Nanobody design against a DUF3060 domain-containing protein from Roseateles

Target sequence: MICTIAIAALPLSVHAQPKGVGAIEVNDKVISISGNGHQRTFPCNGRKLEVMGSDHVVTTTGECSHVDVSGANNTVNTAIQAKGVLEVAGANQKVNWKAAGEIRQEISGSDHRIVRVP

Starting nanobody, numbered sequentially along the chain: QVQLVESGGGLVQAGGSLRLSCAASGRDFIILEMGWFRQAPGKERDIVAAIESNSGFTYYADSVKGRFTISRDNAKNTVYLQMNSLKPEDTAVYYCNAKTRLGSGVERQRSWGQGTQVTVSS

A model of the two together, with the target as the first chain:
């Protein structure tokens, strides 16, 4: 019977890990995520997706015209319009992107994993 | 357009310190993020440190953690990189980078400075 306690599980309550902090701006032209630790999904609808800061996990539906990822340790899963743009800067960015046509890529920084997916 | 001007580079012996400055200027702009990158001869331009205006979040490359500190002076639109315990491997051209927008606009711009040389001799 004594083995039943440990419930309240530890550090526990606060596994109310901070949900993402920092501004998220969404309008008819841009989806901009800043700060730390946001985990979000947006319909891109031809807009610019901008991810700044760190430890974000961002997924889009539909296609973006331009995707710009900077800062560090962000994960982005997105689709880009033909003739669109992918910019990646900073460090340790993981970007999985797809497109029906060719895009322009501008990559700087280090330790990225940028992969075109089917 | 926002212009970025770096200063503070130079020649220093290993173990020494330097403080880089990057001043942003232009009309009616807001800084969203500033940072430092560096490029050594024959290498790609790598991130060193960054600071986000909104959250104040900072990032440091592993190779500089504990030795370099990024900070900002919002009144002067200036970011600083304090570089301590410098090593020959820190030798590079250091570039300031900023992402900005117009005060009332939604359009974002990414700007680079011209670079400042840091040389660390053994």
């Amino acid at each position: 019977m004594i083995c039943t306690i440990a419930i309240a599980a530890l550090p526990l309550s606060v596994h109310a890990q901070p949900k993402g902090v920092g501004a998220i701006e969404v309008n008819d032209k841009v989806i901009s995520i800043s700060g730390n630790g946001h985990q979000r999904t947006f319909p891109c609808n031809g807009r610019k997706l901008e991810v700044m800061g760190s430890d974000h996990v961002v997924t889009t539906t539909g296609e973006c015209s331009h995707v710009d990822v900077s800062g560090a340790n962000n994960t982005v899963n997105t689709a880009i319009q033909a003739k669109g743009v992918l910019e990646v800067a900073g460090a340790n960015q993981k970007v999985n992107w797809k497109a029906a046509g060719e895009i322009r890529q501008e990559i700087s920084g280090s330790d990225h994993r940028i992969v075109r997916v089917p | 357009q926002v212009q970025l001007v770096e200063s503070g580079g130079g020649l220093v012996q290993a173990g020494g310190s330097l403080r880089l400055s990057c001043a942003a200027s232009g009309r009616d702009f807001i800084i969203l993020e500033m940072g430092w990158f560096r490029q050594a001869p024959g290498k790609e331009r790598d991130i060193v440190a960054a600071i986000e205006s909104n959250s104040g979040f900072t990032y440091y490359a592993d190779s500089v953690k504990g030795r370099f500190t990024i900070s900002r002076d919002n009144a002067k639109n200036t970011v600083y990189l304090q570089m301590n315990s410098l090593k020959p491997e820190d030798t590079a051209v250091y570039y300031c980078n900023a992402k900005t927008r117009l005060g009332s606009g939604v359009e974002r711009q990414r700007s680079w400075g011209q670079g400042t040389q840091v040389t660390v001799s053994s």

Every structure and every effect on binding described here is a computer prediction, and none has been measured.

Round 1. Adding R110S to the starting binder, the first template, should make binding weaker. The edit replaces a long, positively charged CDR3 side chain with a small hydroxyl. Neither design has a reliable position on the target, so no particular contact can be blamed.

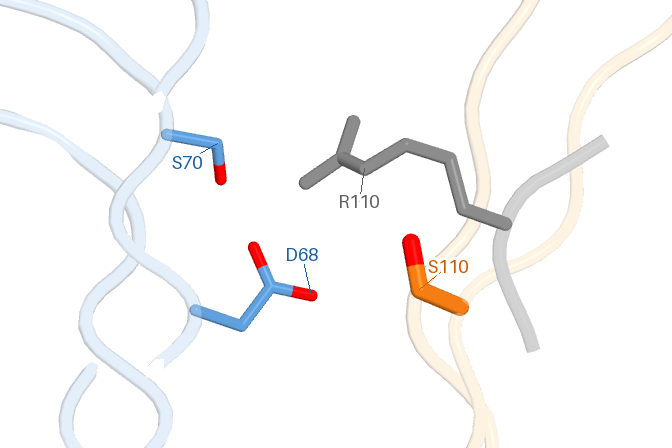
R110S near target D68 and S70, with the old side chain in gray, the new one in orange and target residues in blue. Only one of the repeated predictions is pictured each time, with dashes for its possible hydrogen bonds; the description keeps to bonds found in a majority of the models.

Round 2. Swap in E33D in CDR1, with S55N and F57L in CDR2, and the binder is predicted to end up weaker. The edits shorten an acid, turn a hydroxyl into an amide and remove an aromatic ring. Placement stays uncertain, and their effects cannot be separated.

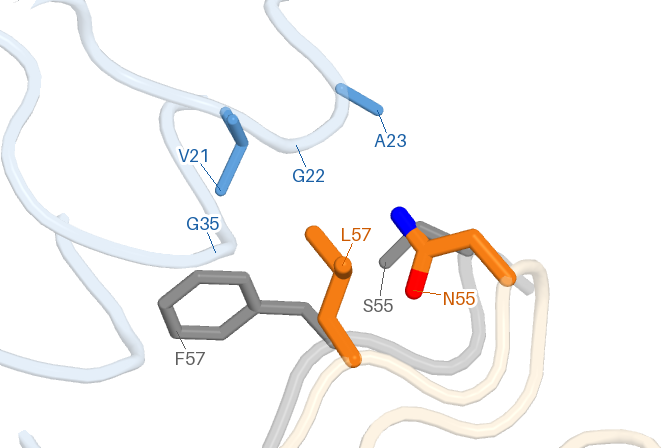
F57L and S55N near target V21, G22, A23 and G35, with the old binder laid onto the new pose.

Round 3. The L32Y, F57L, R108Y variant, edited once in each CDR, is predicted to bind less avidly than the template. It gains two tyrosines and loses a phenylalanine and a positive charge, with no dependable interface to explain the result.

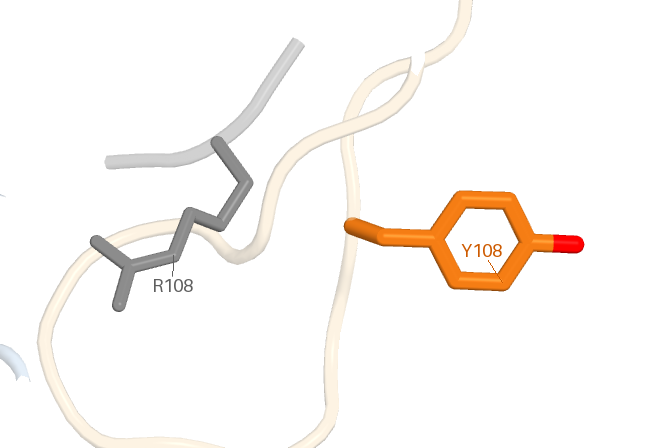
R108Y, with the old binder laid onto the new pose and no target residue close enough to draw.

Round 4. With R108T, predicted binding holds steady. A small polar residue does about as well as arginine at this CDR3 position, though that says little while neither design docks convincingly. The template keeps R108.

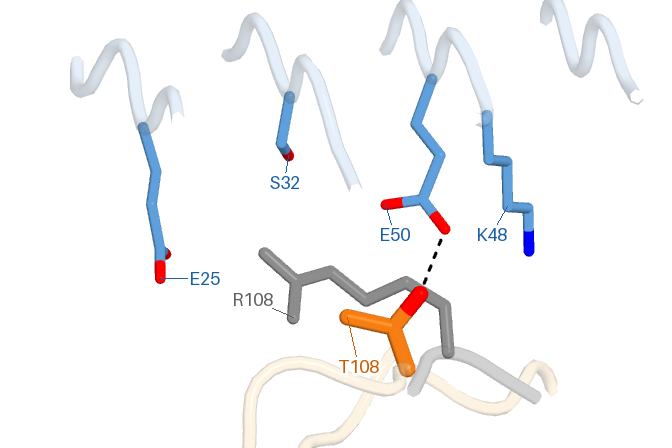
R108T near target E25, S32, K48 and E50.

Round 5. Adding V106L should leave binding about the same. This slightly larger hydrophobic side chain in CDR3 brings no settled binding mode, and the edit is not kept.

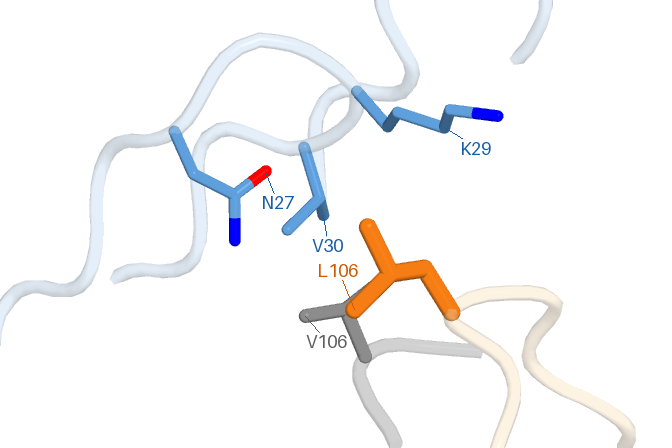
V106L near target N27, K29 and V30.

Round 6. Swap in S55D and Y59R, and the expected result is a weaker binder. CDR2 gains two opposite charges and loses an aromatic ring, but the modelled complex is too uncertain to show which change matters.

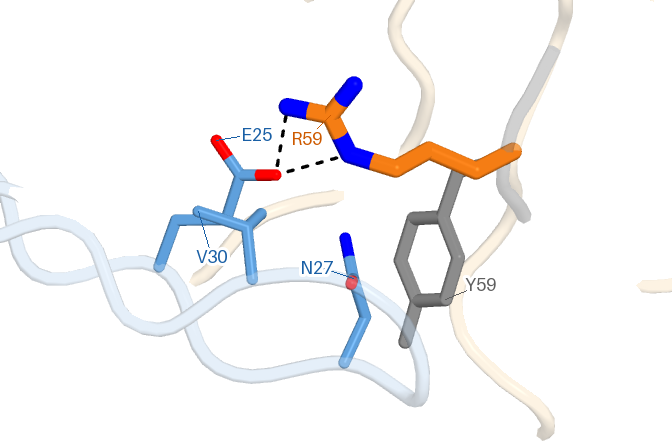
Y59R near target E25, N27 and V30, with the old binder laid onto the new pose.

Round 7. The E52K variant is expected to bind less avidly than the template. The edit reverses a charge in CDR2 while keeping a long polar side chain. There are no trustworthy contacts to interpret.

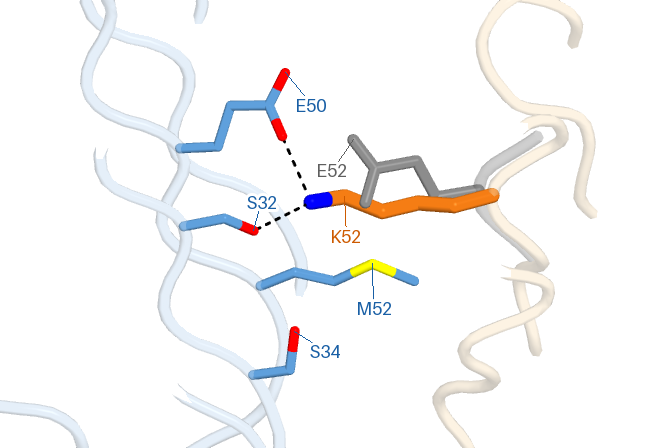
E52K near target S32, S34, E50 and M52, with the old binder laid onto the new pose.

Round 8. With K99H, predicted binding weakens. A flexible CDR3 cation becomes a shorter, mostly neutral ring. The binder's position remains unresolved, and the starting sequence is still the template.

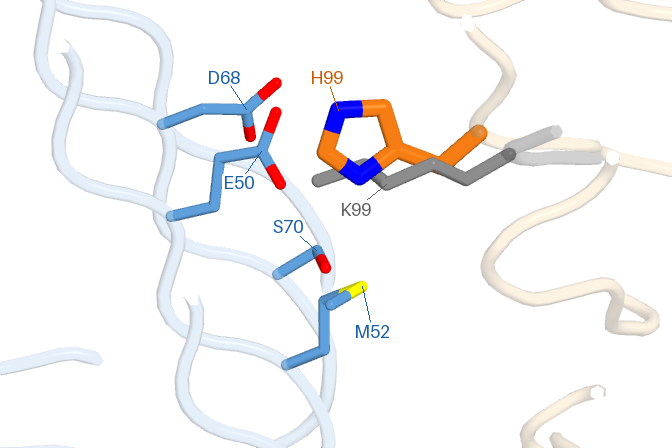
K99H near target E50, M52, D68 and S70.

Round 9. Adding E52L and F57W should make binding much tighter, and a well-defined complex appears. Binder L52 lies against target M52, a more natural partner for leucine than for a charged glutamate. Binder W57 covers target G53, S54 and G71 and hydrogen-bonds to S54. Glycines leave backbone exposed for a broad ring to rest on, and tryptophan offers an NH donor that phenylalanine lacks. Either CDR2 edit could account for the gain, and both enter the template.

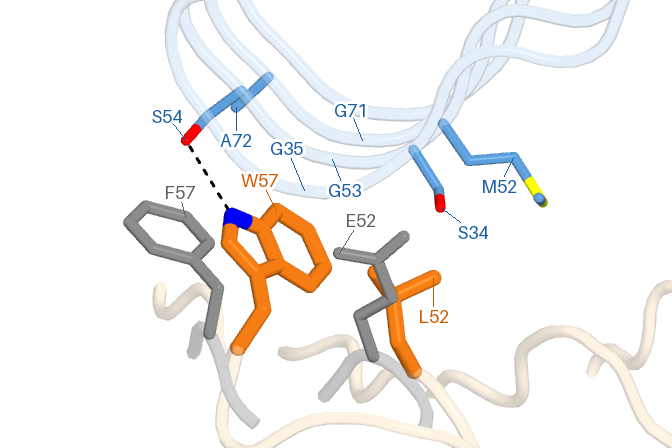
F57W and E52L near target M52, G53, S54 and G71.

Round 10. Swap in L32M, E33D and L52M, and the binder is predicted to end up far weaker, with no reliable docking. In the template, binder L32 grazes target E50 and M52, E33 hydrogen-bonds to target S70, and L52 rests on target M52. Aspartate may be too short for that hydrogen bond, or the flexible methionines may fit less snugly than leucines. The combined change cannot distinguish these possibilities.

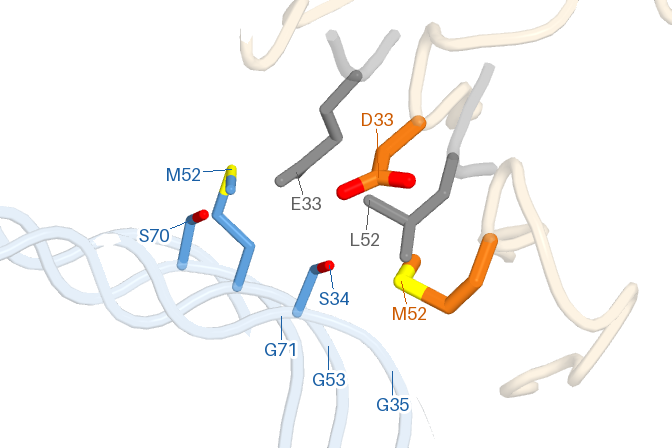
L52M and E33D near target M52, G53, S70 and G71.

Round 11. The L52R, V106P variant is predicted to bind far less avidly than the template, and it too loses its defined position. Arginine puts a charge where leucine met target M52. Proline constrains the CDR3 backbone where valine lay against target K29 and V30. Either could be disruptive, and neither is kept.

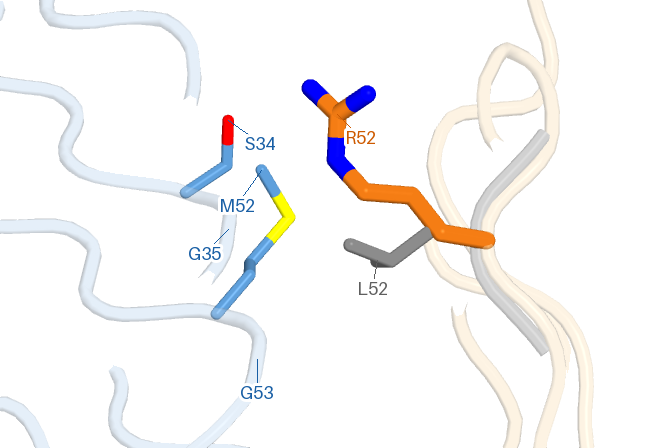
L52R near target S34, G35, M52 and G53, with the variant laid onto the earlier design's pose.

Round 12. With E33W, predicted binding improves greatly. The glutamate's hydrogen bond to target S70 gives way to a large ring pressed against target M52 and S70. Binder L32 now settles onto M52, and framework F37 reaches target A89 and G90, while binder K99 loses its contact with M52 and its hydrogen bond to S70. Covering this uncharged patch appears to be worth more than the lost polar interactions. W33 joins the template.

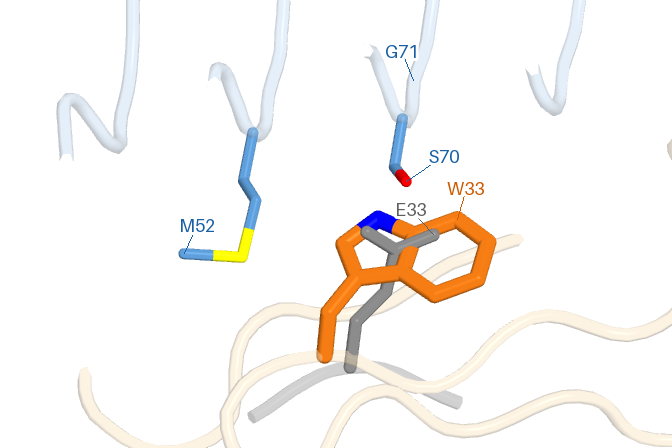
E33W near target M52, S70 and G71.

Round 13. Adding W33I, S53P and W57F should make binding much weaker, and the complex becomes uncertain again. Both tryptophans shrink, one from its place on target M52 and S70, the other from target G53 and S54, where it also made a hydrogen bond. Binder S53, in CDR2, had no lasting contact. The smaller side chains are the likelier cause, although the proline's effect is not isolated.

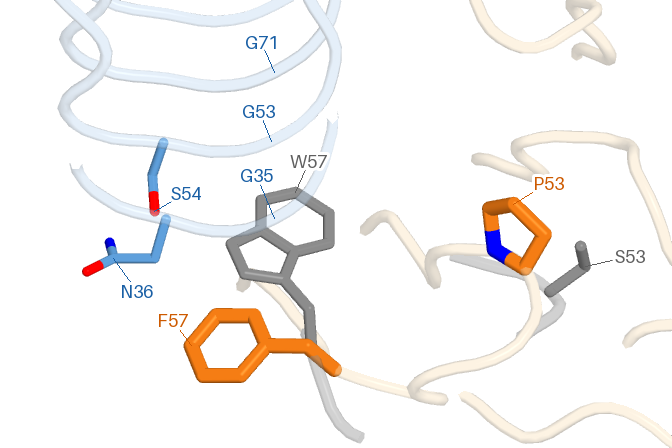
W57F and S53P near target G35, N36, G53, S54 and G71, with the variant laid onto the earlier design's pose.

Round 14. Swap in W57Q, Y59I and R108V, and the expected result is a far weaker binder in a shifted position. Q57 only brushes target S54, A72 and N73, without the tryptophan's hydrogen bond. I59 meets target G71, A72, G90 and A91, where tyrosine met only A72. V108 touches target E50 and M52 and makes a backbone hydrogen bond to E50, but gives up arginine's contact with V30 and its salt bridges to E25 and E50. Binder W33 moves from target M52 toward A89, and F37 leaves A89 and G90. The new contacts apparently fail to compensate, so the template stands.

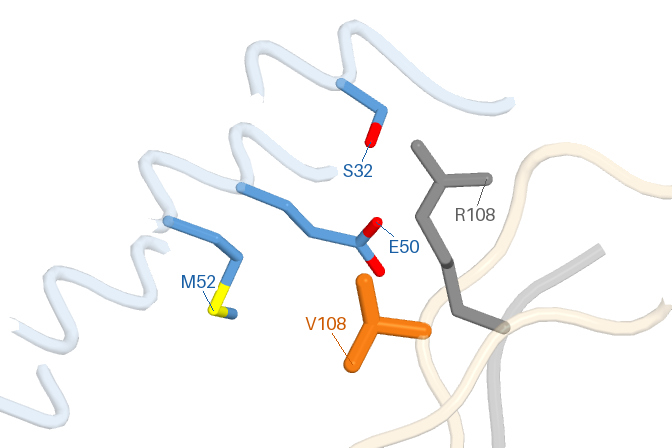
R108V near target S32, E50 and M52, with the old binder laid onto the new pose.

Round 15. The L32R, S53P, R108F variant is expected to bind more avidly than the template. R32 keeps leucine's contact with target M52 and adds a salt bridge to E50 and a hydrogen bond to target S32. F108 gives up arginine's salt bridges to target E25 and E50 but spreads over V30, K48, L49, E50, H66 and D68. P53, like the serine, makes no consistent contact. Binder R101 gains a hydrogen bond to target S32, W33 reaches A89, and F37 moves from A89 and G90 to G109, while framework R45 loses a backbone hydrogen bond to G109. Plausibly R32 takes over the pairing with E50 while the phenyl ring covers more strand surface. No edit can be credited alone, and all three are carried forward.

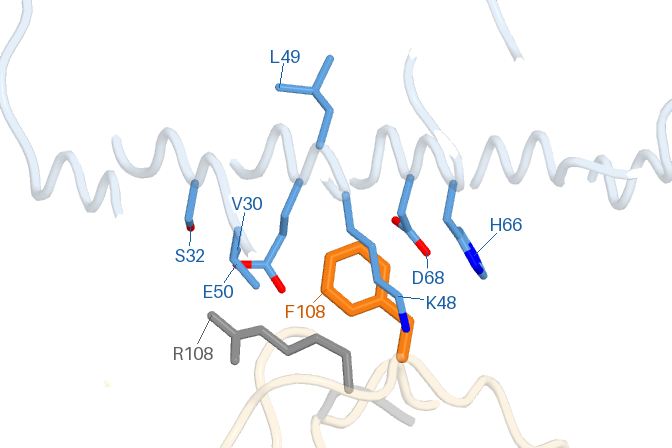
R108F near target V30, K48, L49, E50, H66 and D68.

Round 16. With R101K and F108G, predicted binding weakens sharply. In CDR3, R101 bridged target E25 and E50 and hydrogen-bonded to S32, whereas lysine only skims E25. G108 makes a backbone hydrogen bond to target K48 but has no side chain to replace the ring. Binder V106 loses its own backbone bond to K48, and binder K99 comes close to that like charge. Binder R32 gains a salt bridge to target E25, yet losing both the ring and arginine's branched bonding group probably outweighs it. Neither edit is kept.

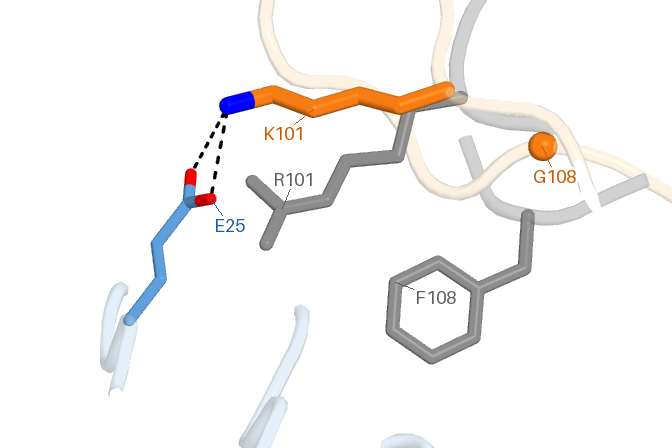
F108G and R101K near target E25, with the old binder laid onto the new pose.

Round 17. Adding W57F should make binding much weaker. Phenylalanine touches target N36 and S54, but loses G53, G71 and the hydrogen bond to S54. Further away, binder W33 leaves target A89, R101 loses its bond to S32, and F108 leaves H66, although V106 gains V30. This single edit suggests that tryptophan's larger ring and NH donor help seat the whole binder.

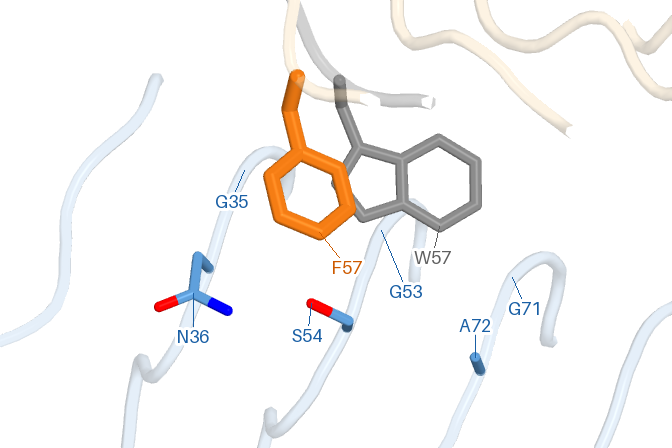
W57F near target G35, N36, G53, S54, G71 and A72.

The best design is the round 15 template, carrying L32R, E33W, E52L, S53P, F57W and R108F. It has a confidently modelled interface and is predicted to bind far better than the start.

Final sequence: QVQLVESGGGLVQAGGSLRLSCAASGRDFIIRWMGWFRQAPGKERDIVAAILPNSGWTYYADSVKGRFTISRDNAKNTVYLQMNSLKPEDTAVYYCNAKTRLGSGVEFQRSWGQGTQVTVSS

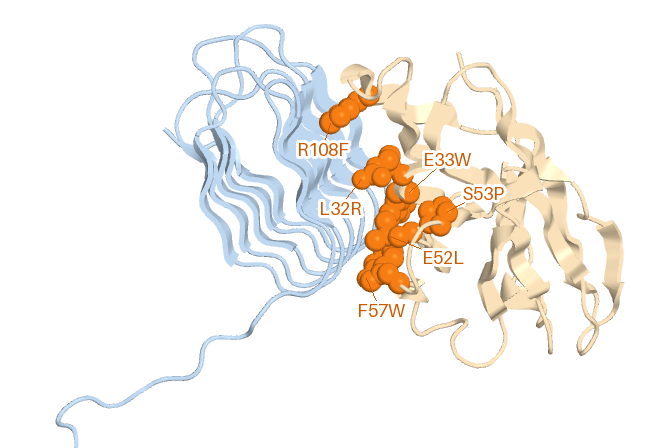
The whole final complex, with the target in pale blue, the binder in pale orange and side chains that differ from the start as orange spheres.

The predictions favor a binder that covers this target's strands and glycine-rich loops with large rings and meets its acids with positive charges. The clearest preferences, each supported by a single edit, are tryptophan at binder 57, over target G53, S54 and G71, and tryptophan at 33, finally over S70 and A89. Leucine at 52 against target M52 and phenylalanine at 108 across the surface from V30 to D68 also look suitable, though both arrived with other edits. P53 has no demonstrated role.

On the polar side, binder R32, K99 and R101 converge on target E50, R101 also pairs with E25, and R110 pairs with D68 and E87. Binder Y59 against target A72 and A91, V106 against K29, and framework F37, I47 and W112 around target G90 and E106 to G109 complete the interface.

The predictions argue most directly against shrinking W57, even to phenylalanine, or returning position 33 to an acid. More tentatively, they disfavor a charge at 52, removing the ring at 108, and replacing the basic residues at 99, 101 and 110, since those changes were tried in combination or before the binder had a settled position.